Designing a nanobody against the MPN domain of Bpro_0948

A tyrosine sits on a helix of the target, with an aspartate beside it and a leucine one turn along. Together they offer a binder an aromatic ring, a negative charge and a hydrophobic patch. The target is the MPN domain of the UPF0758 protein Bpro_0948 from Polaromonas sp. Every statement about binding here comes from a prediction, and the structures too are computed rather than measured.

Target sequence: LFSTPQAVRDYLQLQLGGRPHEIFAVLFLDSQHRLIALEELFRGTLTQTSVYPREVVVRALALNAASVVLAHNHPSGAATPSRADEALTQTLKSALALVDVRVLDHFVVTSTQAVSMAELGLL

Starting nanobody: QLQLVESGGGLVQAGGSLRLSCTASGSIETMGWFRQGPGKEREFVASIDRNGGVPYYVDSVKGRFTISRDNAKNTLYLQMNSLKSEDTAVYYCAATDDYSPTGTIHWGKGTRVTVSS

Co-folded model of the target and the binder:
Amino acid sequence: LFSTPQAVRDYLQLQLGGRPHEIFAVLFLDSQHRLIALEELFRGTLTQTSVYPREVVVRALALNAASVVLAHNHPSGAATPSRADEALTQTLKSALALVDVRVLDHFVVTSTQAVSMAELGLL
Amino acid sequence: QLQLVESGGGLVQAGGSLRLSCTASGSIETMGWFRQGPGKEREFVASIDRNGGVPYYVDSVKGRFTISRDNAKNTLYLQMNSLKSEDTAVYYCAATDDYSPTGTIHWGKGTRVTVSS
């Protein structure tokens, strides 16, 4: 149960924090914020064109998700969200809103931290 | 419920070695080690998954620490060699289980490692 931001951060650091290449992942959540699934949707250099909103929407509907948390790691260790991260977030937020799925946050994950874009005002 | 029991911590001189163990009460998908040094936030150290067996390490421990697991015993190991004072921390075992659609992370109580100069 993801009842606090810290629980989400810990989970993401365990799953993504040490990965040697960039991974974009989505936590699909039910209406009670329970994890339905974590899916890794892309490996490699993350750009807006590397993650297709259609694929995220298809998975969200297939899993009956009420909300999602977006995540990706930076193997270089820099936790600052890029402008590409912001653009991808807005695109996915818009696409998912059309099907009543909320984007709750987007985390940039390193080995030492998971930075919330929502807390930075970038969601 | 899934329980994790750590052992192997202690006091060691710089350059020395310790081996940490963590035994899980059930089947585990991903296991890893985190550590929290004095006055610092908890940081990822290493992880290993069931299927790949390819371990991942934070850069500061690469070449010195080796993570491994014995799936028959549900046990995770961390071999720590060439220890430095900066490795002083409480080391926590963390795991997700095979059945966890809930996103629950199971944590051990931690085992203290102190590296003296």

Numbering runs sequentially along each chain and follows no antibody scheme. At the start, the binder's Thr30, Phe34, Thr96, Ile105 and Trp107 cover the target helix bearing Asp10, Tyr11, Gln13 and Leu14, while binder Arg42 forms a salt bridge with that aspartate. Binder Tyr56 lies along the target loop from Gly18 to Pro20. In the binder's third variable loop, CDR3, Pro101 and Thr102 make backbone hydrogen bonds with target Leu35 and Leu1, respectively. Each design is built on the best so far, the incumbent, and compared with it.

Thr30Arg/Pro101Gly/Gly103Pro scores about level with the starting nanobody, which remains the incumbent. Binder Arg30 gains a hydrogen bond to target Gln15 but approaches the like charge of target Arg19. Binder Pro103 settles against target Phe2, Tyr11 and Leu35, while position 101 loses its backbone bond. The gains and losses may cancel.

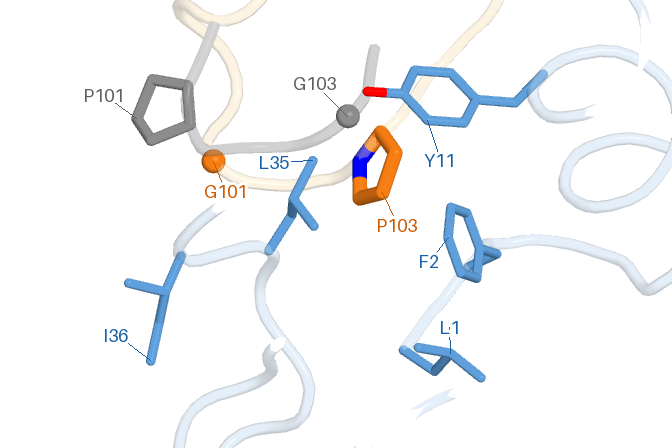
Gly103Pro and Pro101Gly near target Phe2, Tyr11 and Leu35, with old side chains gray, new ones orange and target residues blue. These views use one predicted model apiece and draw its polar contacts as dashes; a bond that most other predictions lack is treated as absent in the text.

Gly32Trp is predicted to bind more weakly. The glycine only grazes target Leu14, and with tryptophan the binder cannot be placed reliably. There is probably too little room here for so large a ring.

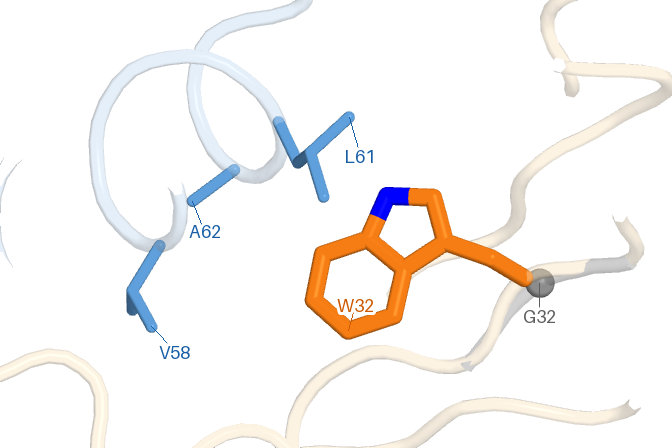
Gly32Trp with target Val58, Leu61 and Ala62, the old binder overlaid on the new pose.

Thr30Arg/Thr104Pro/Ile105Leu scores above the incumbent and replaces it. Binder Arg30 keeps the threonine's contact with target Leu14 and extends to Gln15, despite nearby Arg19. Binder Leu105 touches target Leu14 as well as Asp10 and Tyr11, and binder Pro104 brushes target Tyr11 and Leu35. Broader coverage of the helix may explain the gain, though no single mutation can take the credit.

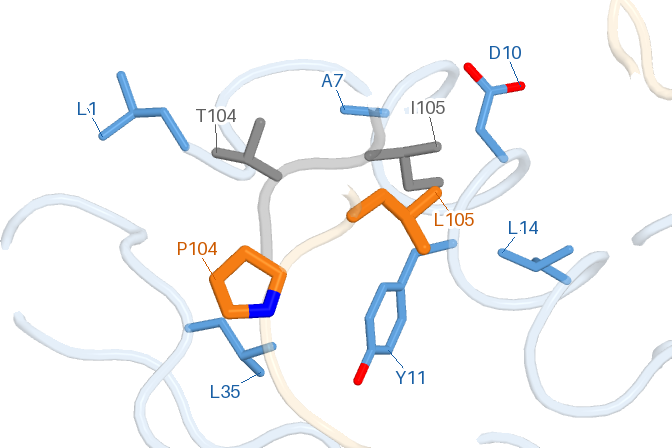
Ile105Leu and Thr104Pro beside target Asp10, Tyr11, Leu14 and Leu35.

With Arg30Ile/Gly32Tyr/Pro101Leu, predicted binding is far weaker. In the incumbent, Arg30 rests on target Leu14 and Gln15, and the backbone of binder Pro101 now bonds to that glutamine. The variant has no dependable pose to compare. A ring at binder position 32 is again a suspect, but the other mutations may contribute.

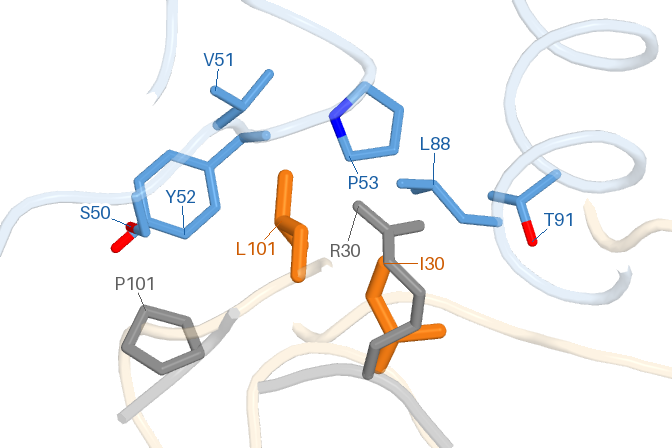
Arg30Ile and Pro101Leu with target Tyr52, Pro53 and Leu88, the old binder overlaid on the new pose.

Leu105Tyr scores far below the incumbent. The leucine fits among target Asp10, Tyr11 and Leu14, whereas tyrosine leaves the binder's placement uncertain. This mutation stands alone, so the cost is its own, perhaps because a long, rigid ring cannot sit where a branched aliphatic chain does.

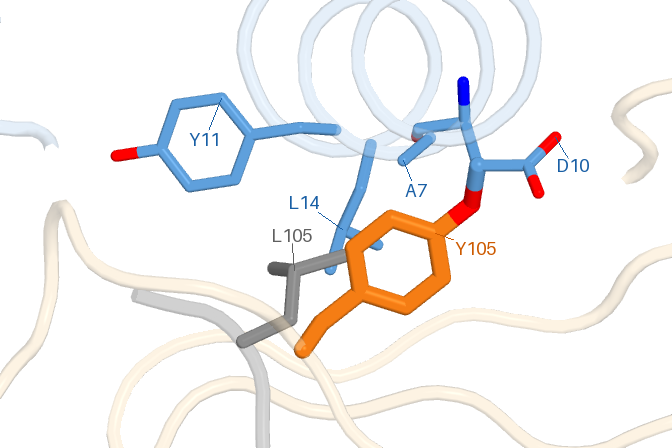
Leu105Tyr with target Ala7, Asp10, Tyr11 and Leu14.

Thr102Asp/Gly103Asn is predicted to bind more tightly, and both mutations are carried forward. Before the change, binder Thr102 makes a backbone hydrogen bond to target Tyr11 and touches Leu38. Asp102 instead pairs its backbone with target Leu1 and forms a salt bridge with target Arg34, while binder Asn103 makes little contact. Binder Pro101 regains its bond to target Leu35, on which Pro104 now also rests, although binder Leu105 leaves target Leu14. The opposite charges plausibly help reseat the loop.

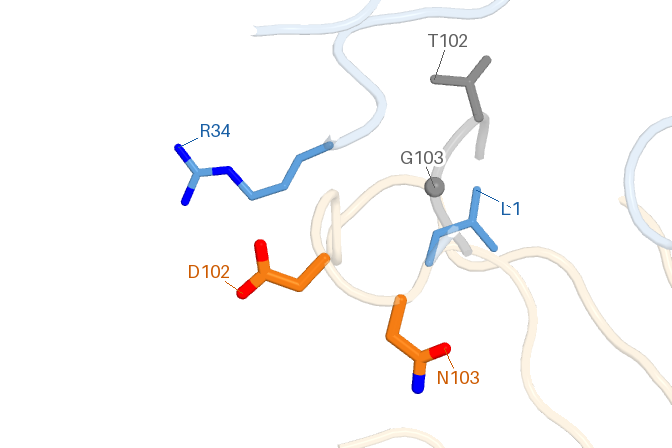
Thr102Asp and Gly103Asn near target Leu1 and Arg34, the old binder overlaid on the new pose.

For Ser47Val/Pro101Trp/Pro104Tyr, predicted binding is much weaker. The serine hardly meets target Leu14, but binder Pro101 bonds to target Leu35 and binder Pro104 nestles among target Leu1, Phe2, Tyr11 and Leu35. No trustworthy arrangement emerges after the change. Replacing compact prolines with aromatics may both crowd the site and alter the loop's shape.

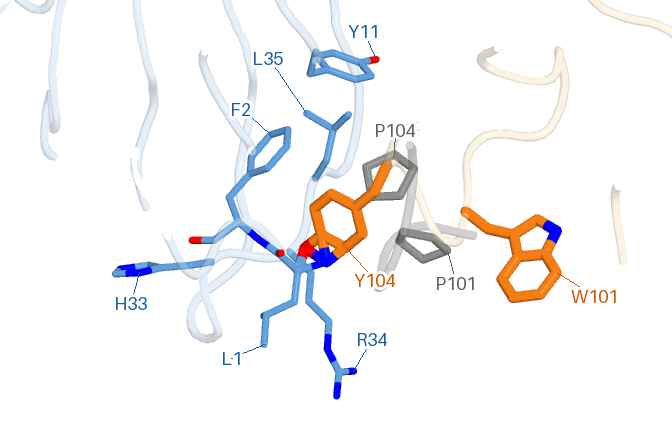
Pro104Tyr and Pro101Trp with target Phe2, Tyr11, Arg34 and Leu35.

Arg30Lys/Asp102Ile/Leu105Tyr is predicted to bind far more weakly. Isoleucine cannot make the aspartate's salt bridge with target Arg34, and the tyrosine has already proved costly alone. The modelled complex is too uncertain to interpret, so it says little about lysine at binder position 30.

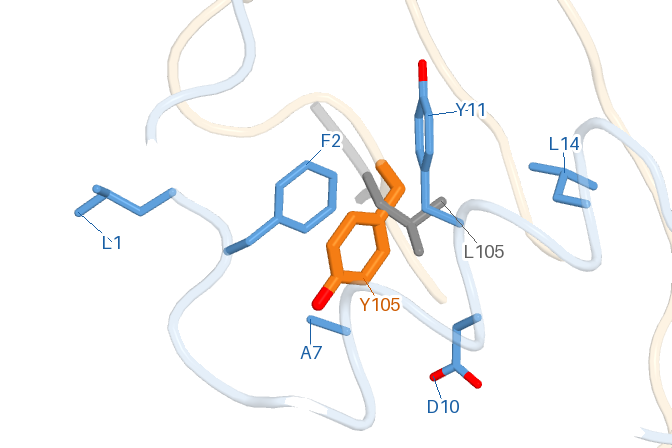
Leu105Tyr with target Phe2, Asp10, Tyr11 and Leu14.

Arg30Leu/Asn103Phe scores below the incumbent. Binder Leu30 still contacts target Leu14 and Gln15, without the like charge near Arg19, and binder Phe103 reaches target Ala7. Binder Phe44 and Tyr56 gain contacts too, but Pro104 loses target Leu1 and Leu105 loses target Tyr11. The disturbance to CDR3 may outweigh what looks like better chemistry elsewhere.

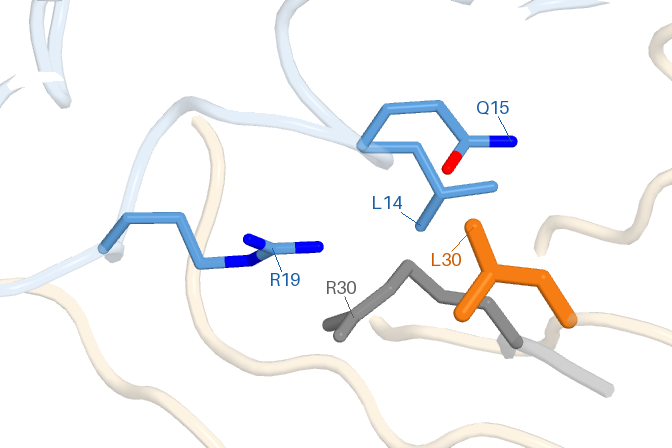
Arg30Leu beside target Leu14, Gln15 and Arg19.

Tyr56Gln/Thr96Trp/Asp102Ile makes predicted binding far weaker. It removes the ring lying along target Gly18, Arg19 and Pro20, enlarges a small residue touching target Tyr11, and takes away the charge partner of target Arg34. Without a credible pose, these possible causes cannot be separated.

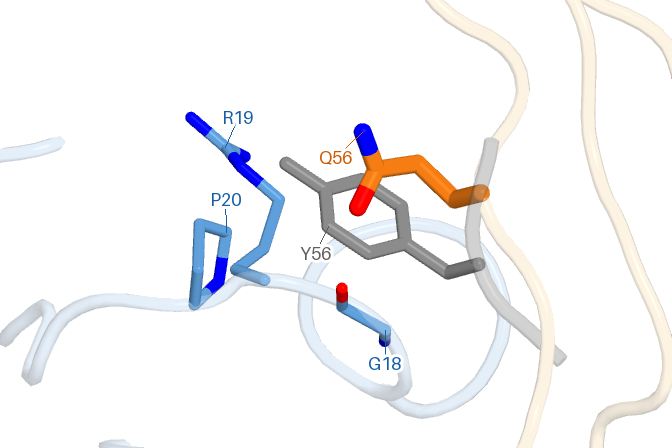
Tyr56Gln with target Gly18, Arg19 and Pro20.

Tyr56Glu/Ala95Phe is predicted to bind more weakly. Glutamate might seem a natural partner for target Arg19, yet no salt bridge appears, and the tyrosine's hydrogen bond to that arginine and its contact with target Pro20 are gone. Binder Phe95, like the alanine, only skims target Leu14. This target loop seems to prefer a broad ring, although the second mutation clouds the inference.

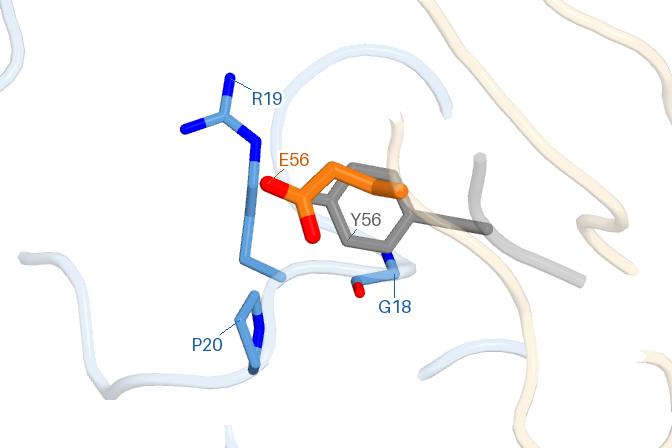
Tyr56Glu against target Gly18, Arg19 and Pro20.

Pro104Gly scores below the incumbent. The proline's close fit with target Leu1, Phe2, Tyr11 and Leu35 dwindles to glancing contact, and binder Pro101 loses its backbone bond to target Leu35. Proline probably supplies both a hydrophobic surface and a restrained backbone, and glycine offers neither.

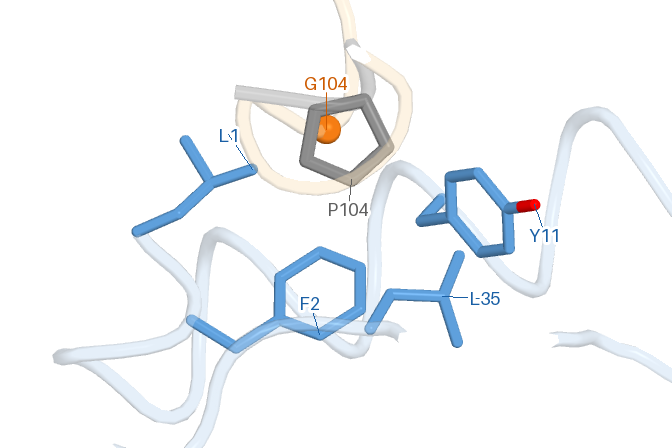
Pro104Gly among target Leu1, Phe2, Tyr11 and Leu35.

Ile28Thr/Glu29Asp/Ser100Pro is predicted to bind far more tightly and becomes the incumbent. Binder positions 28 and 29 make no consistent target contact before or after, and Pro100 only edges up to target Leu35 and Ile36. Binder Phe44 gains target Gly17, while the backbone bond of binder Pro101 moves from target Leu35 to Leu1. These contacts do not explain so large a gain, which might come from the shapes the loops favor.

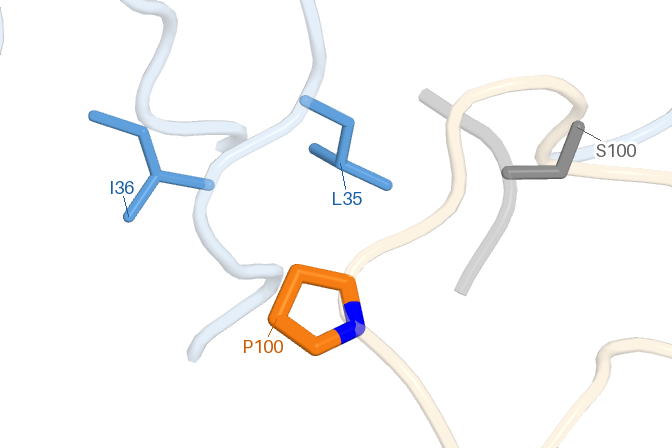
Ser100Pro near target Leu35 and Ile36, the old binder overlaid on the new pose.

With Pro101Gly, predicted binding is stronger, and the mutation is kept. The proline's backbone bond to target Leu1 gives way to one between the glycine and target Leu35. Flexibility beside binder Pro100 may let the loop meet the target strand. The same mutation accompanied loss of that bond in the first design, so its effect seems to depend on its neighbors.

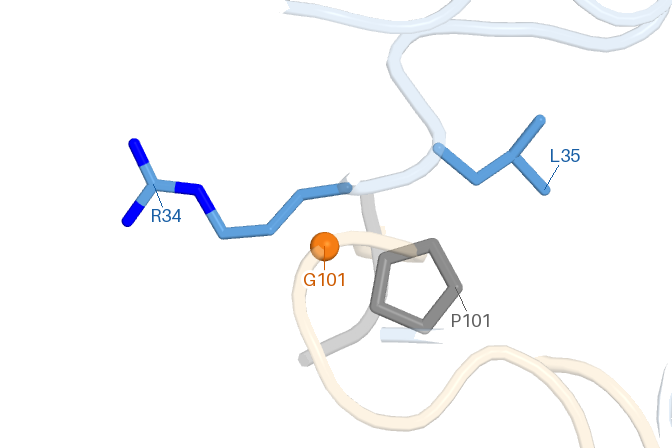
Pro101Gly beside target Arg34 and Leu35.

Arg50Val/Val54Asp/Asp97Pro leaves predicted binding about unchanged, and the incumbent stays. None of these positions touches the target consistently in either form. Elsewhere, binder Arg30 and Ser47 gain hydrogen bonds to the backbone of target Leu14, while contacts with target Gln15 and Asp10 are lost, apparently an even exchange.

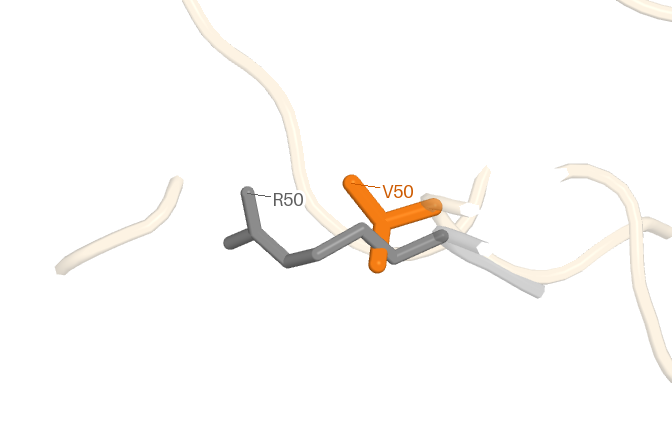
Arg50Val, with no target residue near enough to draw.

The best design overall is the one completed by the lone Pro101Gly mutation. It carries Ile28Thr/Glu29Asp/Thr30Arg/Ser100Pro/Pro101Gly/Thr102Asp/Gly103Asn/Thr104Pro/Ile105Leu, has a confidently modelled interface, and is predicted to bind far more tightly than the start.

Final nanobody: QLQLVESGGGLVQAGGSLRLSCTASGSTDRMGWFRQGPGKEREFVASIDRNGGVPYYVDSVKGRFTISRDNAKNTLYLQMNSLKSEDTAVYYCAATDDYPGDNPLHWGKGTRVTVSS

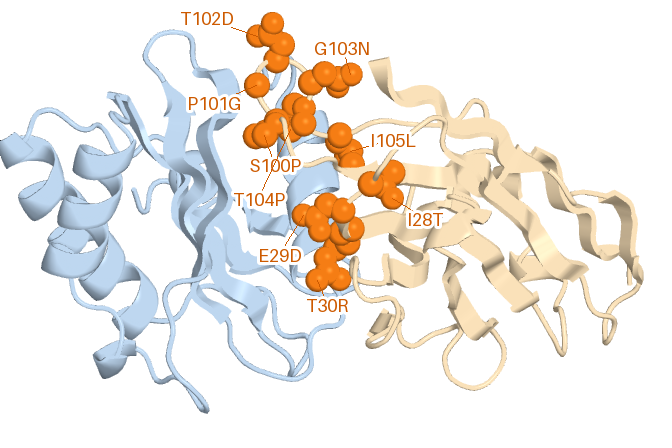
The whole final complex, with the target pale blue, the binder pale orange and side chains that differ from the start as orange spheres.

The predictions favor a binder that covers the target helix around Asp10, Tyr11 and Leu14. On the binder, that means aromatic Phe34, Phe44 and Trp107, small Thr96, aliphatic Leu105 and a positive Arg42 facing the aspartate. Binder Arg30 reaches target Gln15 and is tolerated near Arg19, while an aromatic ring at binder position 56 suits the target loop from Gly18 to Pro20.

In CDR3, they favor proline at 100 followed by a glycine whose backbone bonds to target Leu35, and a compact proline at 104 against target Phe2, Tyr11 and Leu35. Binder Asp102 bonds to the backbone of target Leu1 and lies against Arg34, though its earlier salt bridge is not seen in the final model. Binder Thr28 and Asp29 arrive with Pro100 in the largest gain, and their share is unknown. The predictions most directly disfavor tryptophan at binder position 32, glycine at 104 and tyrosine at 105. Less certainly, since the evidence comes from combined mutations, they argue against bulky side chains at 101, 103 and 104 and against giving up Tyr56 or Asp102.